# Fitting a minibinder to the helical face of a nucleotidyltransferase family protein

The surface this binder covers is mostly helical, with nonpolar side chains set among charged ones and a short loop between two strands alongside. It belongs to a nucleotidyltransferase family protein from Pseudomonadota. The binder has 93 residues and meets the target mainly through its second and third helices.

Target sequence: MHPPQTPRVAPPAHPPSDTRDLRPRFLADLLTNRHNRTILERWDALALPDGWLVAGCLFQTVWNLHTGRAPEADIKDYDLFYFDPDDLSRDGELRVQARVEAVLGDLGVTFEAANQARVHLWYEQDFGQPYQALHSSRDGIERFLVPSTCVGVRPGEIYAPYGLASMYEGRLTMNPLVPHRALFERKAASYQRRWPWLTIVRPEDEPGTAAA

Starting binder: SIRKLLDEALEPFSEEEREDLKEAFEILAERLGIDLEGGPDDFDLPDDSEDAENVNLLATIIYVLFGPERLRADASQNETLAKMLAFFEKREQ

Predicted complex (target, then binder):
Amino acid sequence: MHPPQTPRVAPPAHPPSDTRDLRPRFLADLLTNRHNRTILERWDALALPDGWLVAGCLFQTVWNLHTGRAPEADIKDYDLFYFDPDDLSRDGELRVQARVEAVLGDLGVTFEAANQARVHLWYEQDFGQPYQALHSSRDGIERFLVPSTCVGVRPGEIYAPYGLASMYEGRLTMNPLVPHRALFERKAASYQRRWPWLTIVRPEDEPGTAAA
Amino acid sequence: SIRKLLDEALEPFSEEEREDLKEAFEILAERLGIDLEGGPDDFDLPDDSEDAENVNLLATIIYVLFGPERLRADASQNETLAKMLAFFEKREQ
């Protein structure tokens, strides 16, 4: 009996807000954070196969700016995804982490490099749910608990599979690809404590969506 | 000026792309206190000047927007991009 898996499903195709294109604003916002700038400046040296700067350092910068805080305020971790299916070992991941720390250690912030090709090897142990093998770092970016946090950037590309509108509106919804209600509630509450203007929208509160 | 260098660097982009990229850079310049009408007319600057820091920021933004493959390809046919690439790569070391 194979473990049940969330099927590989493209995120819903929703356009950005129909009143503006948010990509220029998002680029400007994320680059206001000096650590994001330095990480992207040194990108080639990181040597991350299918590498992306993801999630926390991007959307937290946006929410800091929205609330008049310094762009870097209280950002704990700068997260990097990569995809190396040829080395699924923990030791391999630790070597990538060490390279990231050697390239970026002078910044004085915490980095986490995570091989998206190995997530399915530890996810069930840690979260009690099966997890499909991923095929790219983009697949990993699609699967954070909250769609407005599903963002990644690399030189030449921004990946926002759910668009940018909900991030700028401050809407926290549950990701249908990762429908873990208790994890969502805890994560959303922690964000709302830091940025009180954020709104938590539960599945039962959304019109036209019938939660099973 | 920084604006002149930006305009020259963005020539390879489509008009729509240029408009978006100029918008992003103007927002960023306002936040970081960069005077778009000031600064040099060329990337040939000493490393330690205030102008060099602003030019390096411009080069970093262009690198992020183009990505390394497109930037290197277009730099062969755009003197301003070639100088930005050289300036950026020198600072990176």
């Amino acid at each position: 009996m194979h473990p049940p898996q969330t099927p590989r499903v493209a995120p819903p195709a929703h356009p950005p807000s129909d009143t503006r294109d948010l990509r220029p604003r998002f680029l400007a916002d994320l680059l206001t954070n000096r650590h994001n700038r330095t990480i992207l400046e040194r990108w080639d040296a990181l040597a991350l196969p299918d590498g992306w700067l993801v999630a926390g350092c991007l959307f937290q910068t946006v929410w800091n700016l929205h609330t008049g805080r310094a762009p870097e305020a209280d950002i704990k971790d700068y997260d990097l995804f990569y995809f190396d299916p040829d080395d699924l070992s923990r030791d391999g991941e630790l070597r990538v982490q060490a390279r990231v720390e050697a390239v970026l250690g002078d910044l004085g912030v915490t980095f986490e490099a995570a091989n998206q090709a190995r997530v399915h090897l530890w996810y069930e142990q840690d979260f009690g749910q099966p997890y499909q093998a991923l095929h790219s770092s983009r697949d990993g970016i699609e699967r954070f608990l909250v769609p407005s946090t599903c963002v990644g950037v690399r030189p030449g590309e921004i990946y926002a599979p759910y668009g940018l509108a909900s991030m700028y509106e401050g809407r926290l919804t549950m990701n249908p690809l990762v429908p873990h209600r208790a994890l969502f509630e805890r994560k959303a509450a922690s964000y709302q404590r830091r940025w009180p203007w954020l709104t938590i929208v539960r599945p039962e509160d959304e019109p036209g969506t019938a939660a099973a | 000026s920084i604006r002149k260098l930006l305009d020259e660097a963005l020539e390879p982009f489509s008009e729509e792309e240029r408009e978006d990229l100029k918008e992003a850079f103007e927002i960023l310049a306002e936040r970081l206190g960069i005077d778009l009408e000031g600064g040099p007319d060329d990337f040939d600057l000493p490393d330690d000047s205030e102008d060099a820091e602003n030019v390096n920021l411009l080069a970093t933004i262009i690198y992020v927007l183009f990505g390394p493959e497109r930037l290197r390809a277009d730099a062969s046919q755009n003197e301003t991009l070639a100088k930005m690439l050289a300036f950026f790569e020198k600072r990176e070391q």

All structures here are computed, and every statement about binding is a prediction drawn from those models rather than a measurement. Each mutant is made from the working design, meaning the best sequence so far, and compared with it.

## The central helical contacts

The first mutant combines L28I and R91A. Binder L28, in helix 2, rests against target A28, L31 and T32, while binder R91 has no consistent partner. This variant is predicted to lose affinity, so neither change stays. I28 reaches only target A28, and although binder L32 now meets target T32, helix 2 loses contacts with target P24 and R25. Branching close to the backbone may fit poorly here, though R91A could also contribute.

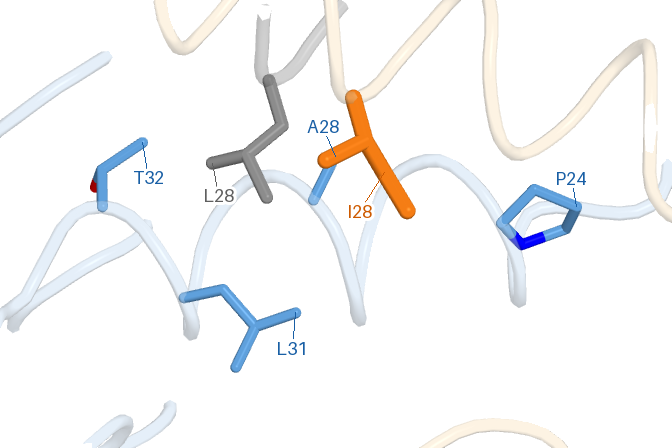
L28I beside target P24, A28, L31 and T32, with the old side chain gray, the new one orange and the target's residues blue. In every panel, a dashed line is a polar contact in that particular model; a bond that most other predictions lack is treated as absent in the text.

Next come L57H and I61V in helix 3, where L57 lies against target R37 and I61 against target L31. Predicted binding after these changes is improved, and both enter the working design. H57 still meets R37, while V61 only grazes target L27 and L31. A polar ring may be a better neighbor for arginine, or valine may ease crowding, but the two effects cannot be separated.

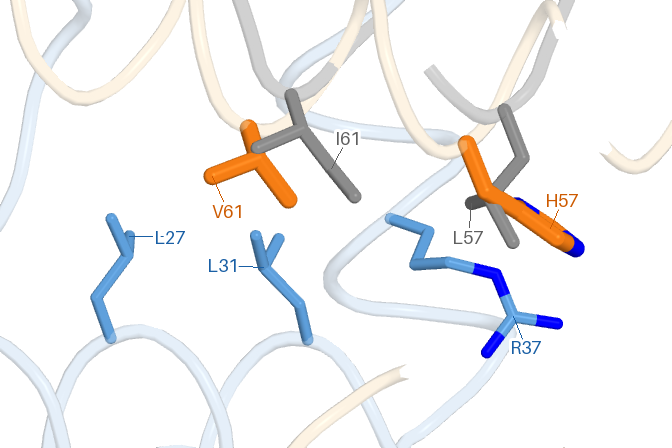
I61V and L57H with target L27, L31 and R37.

## The target's loop and its neighboring helices

G67F replaces a binder loop glycine that lightly brushes target P155 and G156. The sequence containing it is modeled to bind far more loosely, and glycine stays. The ring adds no substantial contact, and binder T60 loses its packing against target E41. Perhaps the loop needs a backbone shape that glycine adopts easily.

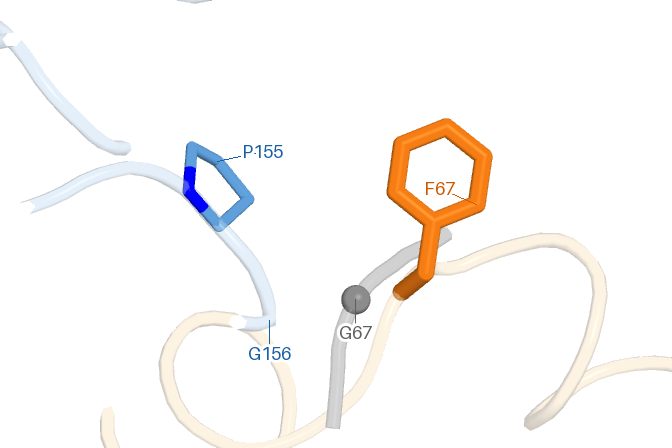
G67F near target P155 and G156.

A24V and T60Y alter both main helices. Binder A24 touches target P24 and L27, while T60 touches target L31 and E41 and hydrogen bonds to the latter. Adding the pair is expected to make binding much weaker, so it is dropped. V24 now meets target P24 and A28. Y60 lies against target L40 and E41 and bonds to their backbone, but binder F88 loses E41. Either larger side chain could be unsettling a close fit despite the new hydrogen bonds.

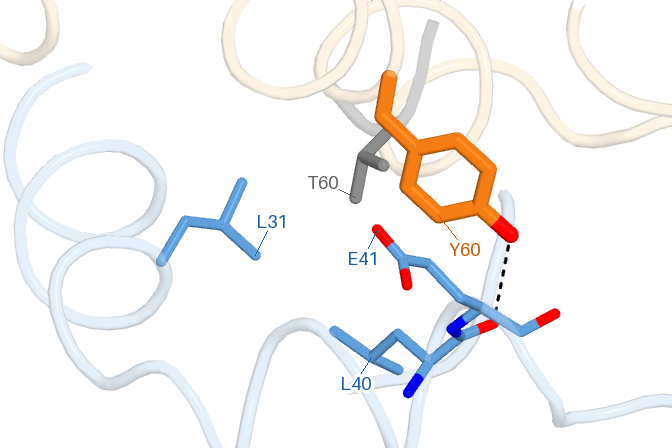
T60Y with target L31, L40 and E41.

I27D puts a carboxylate where binder I27 leans on target R25 and A28. The variant is predicted to lose a great deal of affinity and is set aside. No reliable bound arrangement emerges, so there are no new contacts to read. Removing nonpolar packing and partly burying a charge probably costs more than the nearby arginine can repay.

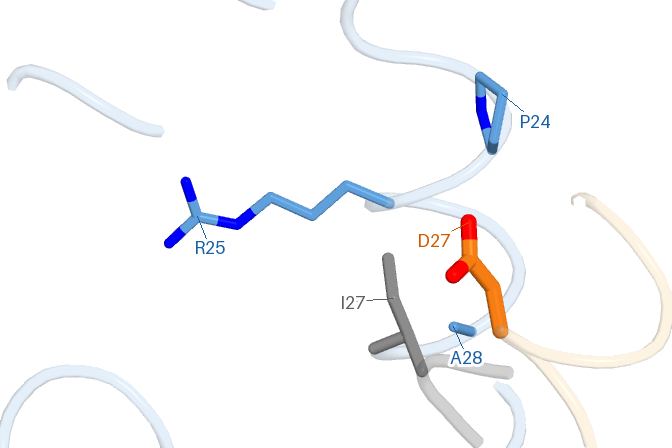
I27D laid onto the working design's pose, with target P24, R25 and A28.

A24R and N56T replace the binder alanine facing target P24 and L27 and an asparagine that hydrogen bonds to target E41. Computed binding is sharply reduced, and both are discarded. The model cannot place this binder with confidence. Arginine may be too large for the alanine's space, and threonine may fall short of E41.

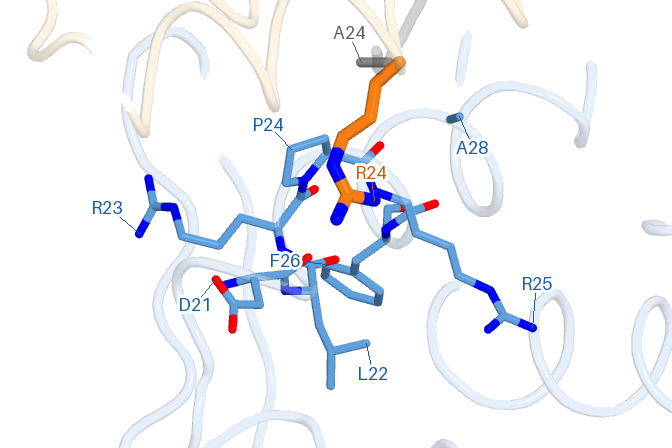
A24R superimposed on the working design's pose, among target residues including D21, R23, P24, R25 and A28.

Y63F comes with R72A. Binder Y63 sits against target P155 and hydrogen bonds to target D44, whereas R72 makes no lasting target contact. This sequence is predicted to bind much more loosely and is not kept. F63 retains P155 but lacks the hydroxyl needed for D44. That loss is a plausible cause, although R72A might act through the binder's own fold or charge.

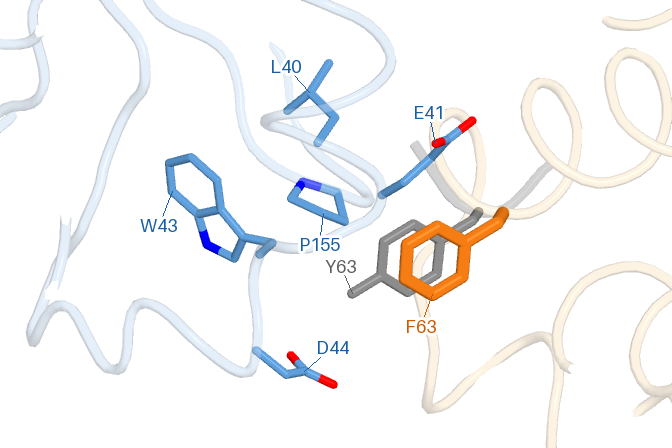
Y63F with target L40, E41, W43, D44 and P155.

V64D and G67T both face the target's loop. Binder V64 nestles against target L27 and L40 and shares a backbone hydrogen bond with target G156, while G67 skims P155 and G156. The changes are expected to make binding far weaker, and neither stays. The bound position becomes uncertain. A charge between two leucines is likely costly, and this mutant also gives up the glycine, as G67F does.

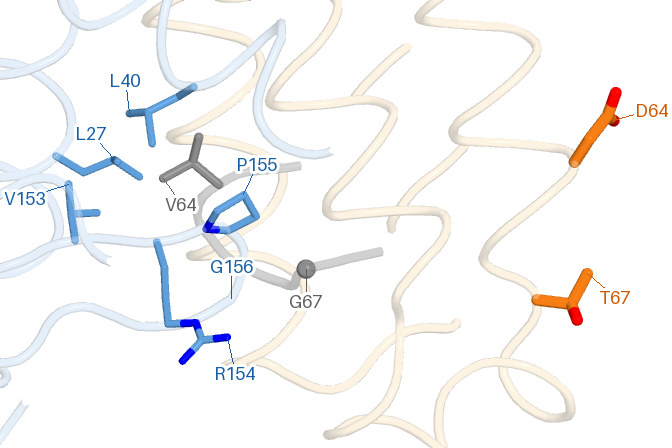
V64D and G67T overlaid on the working design's pose, with target L27, L40, P155 and G156.

V61Y and F88S change a valine in light contact with target L27 and L31 and a helix 5 ring resting on target E41. This variant is predicted to lose much of its affinity, so the working design stands. Y61 meets target L27, A28 and L31 and bonds to the backbone of target P24. However, S88 has no stable contact, and binder L28 loses target T32. The tyrosine may wedge the helices apart, or the missing phenylalanine may matter more.

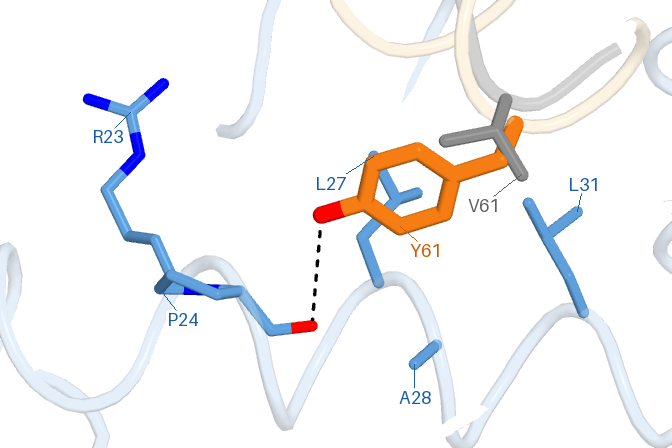
V61Y among target R23, P24, L27, A28 and L31.

I27W is paired with T60Y. Binder I27 covers target R25 and A28, and T60 spans target L31 and E41. Modeled binding is greatly reduced, and the pair is rejected. There is no trustworthy pose to inspect, but excess bulk is a reasonable guess. Both mutants carrying T60Y fare badly, though neither tests it alone.

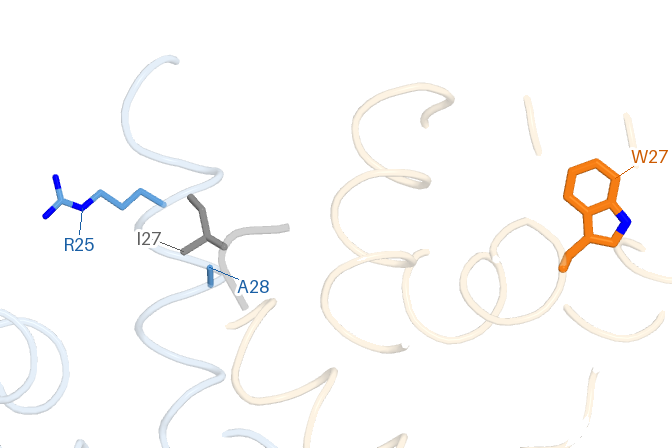
I27W placed on the working design's pose, beside target R25 and A28.

E23V and A24W alter binder neighbors that both touch target P24, with A24 also reaching target L27. The resulting sequence is predicted to bind far more loosely and is left behind. Its placement on the target is unresolved. Every larger residue tried at binder position 24 accompanies a large predicted loss, which suggests limited room, although each comes with a second change.

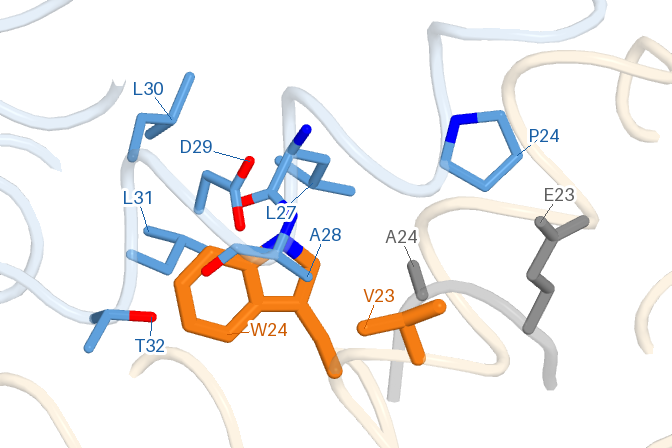
A24W and E23V laid onto the working design's pose, with target residues including P24, L27, A28 and L31.

## The rim of the interface

E92N changes a glutamate in binder helix 5 that lies against target E41. Adding it is expected to make binding tighter, and it joins L57H and I61V in the working design. N92 touches the same residue. The likely benefit is electrostatic, since a neutral amide keeps the contact without bringing two negative charges together.

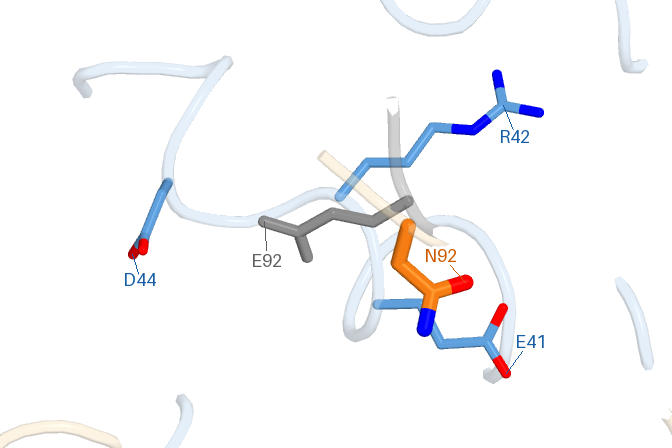
E92N with target E41, R42 and D44.

L32Q replaces a helix 2 leucine that only just reaches target R37. The variant is predicted to keep about the same affinity, and it is not adopted. Q32 brushes target T32 instead. Neither side chain engages the target much, which may explain the tolerance.

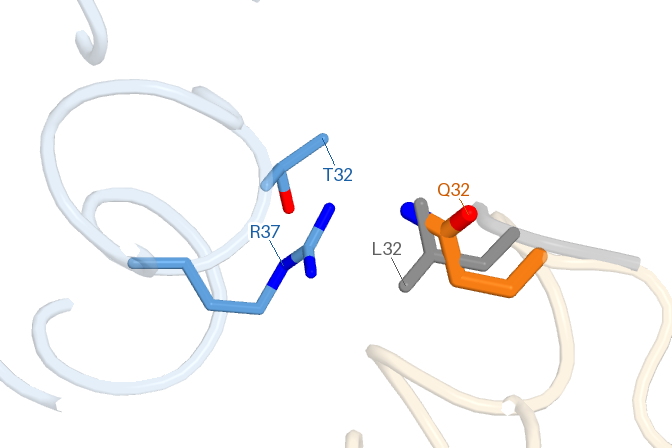
L32Q near target T32 and R37.

R31A trims a well-connected side chain. Binder R31 forms a salt bridge with target D29, hydrogen bonds to target T32 and contacts target T32 and L65, while sitting near the like charge of target R25. Predicted binding is essentially unchanged, so R31 stays. A31 retains only a faint touch on T32. The lost contacts do not explain this result, though relief of repulsion might offset them.

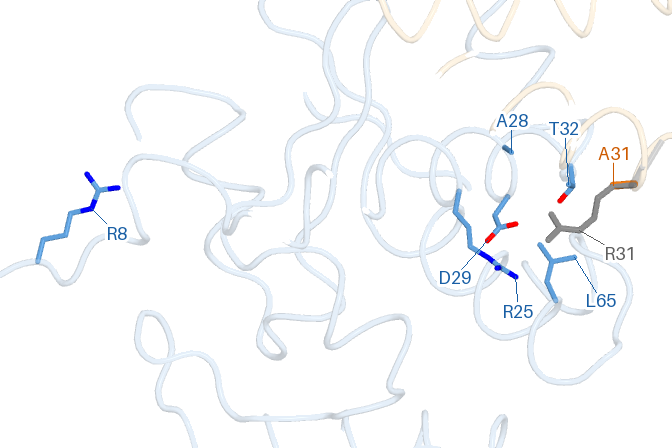
R31A with target R8, R25, A28, D29, T32 and L65.

L32R and H57E both lie near target R37, which binder L32 grazes and H57 engages through packing and a hydrogen bond. The sequence containing both is modeled to bind about as tightly as before and is not carried forward. E57 forms a salt bridge with R37, and R32 lies against target T32 and bonds to its backbone. But R32 also brings positive charge near R37, and binder L28 loses target L31, so gains and costs may cancel.

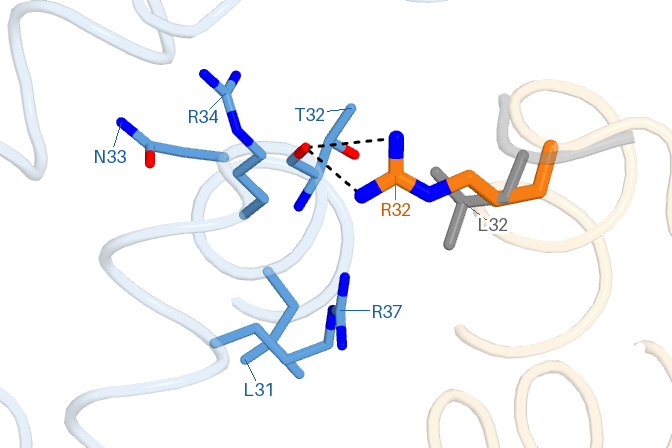
L32R with target L31, T32, N33, R34 and R37.

## The whole interface

The best design carries L57H, I61V and E92N. It is predicted to bind far better than the start, with a confidently modeled interface.

Final binder: SIRKLLDEALEPFSEEEREDLKEAFEILAERLGIDLEGGPDDFDLPDDSEDAENVNHLATVIYVLFGPERLRADASQNETLAKMLAFFEKRNQ

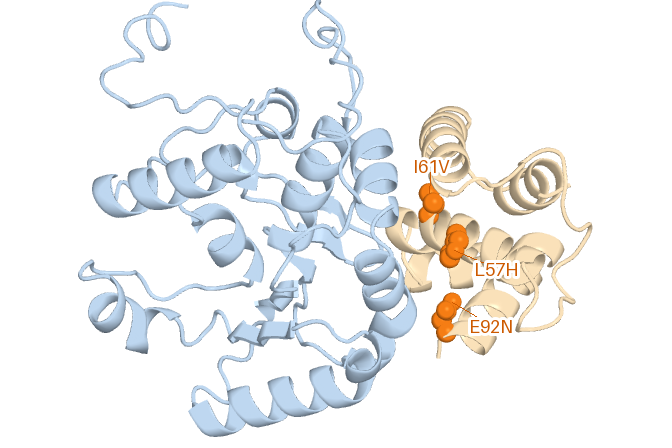
The final complex, with the target pale blue, the binder pale orange and the side chains changed by L57H, I61V and E92N as orange spheres.

The predictions favor a compact, mostly nonpolar center. Binder A24, I27 and L28 follow the target helix from P24 to T32, while binder V61, V64 and L65 gather around target L27. V64 also makes the backbone hydrogen bond to target G156. Nearby, the favored design keeps tyrosine at binder position 63, against target P155, and glycine at 67.

Around the target's charged residues, the models favor mostly neutral, polar partners. Binder H57 faces target R37, and binder N56, T60 and N92 surround target E41, with F88 adding packing. Of the retained changes, only E92N is shown to help on its own. Binder positions 31 and 32 tolerate the substitutions tried.

The predictions argue against charge at binder position 27 and an acid at 92. Less directly, because those changes come in pairs, they also argue against charge at 64 and extra bulk at 24, 27, 60 and 61, even where a larger side chain offers new hydrogen bonds.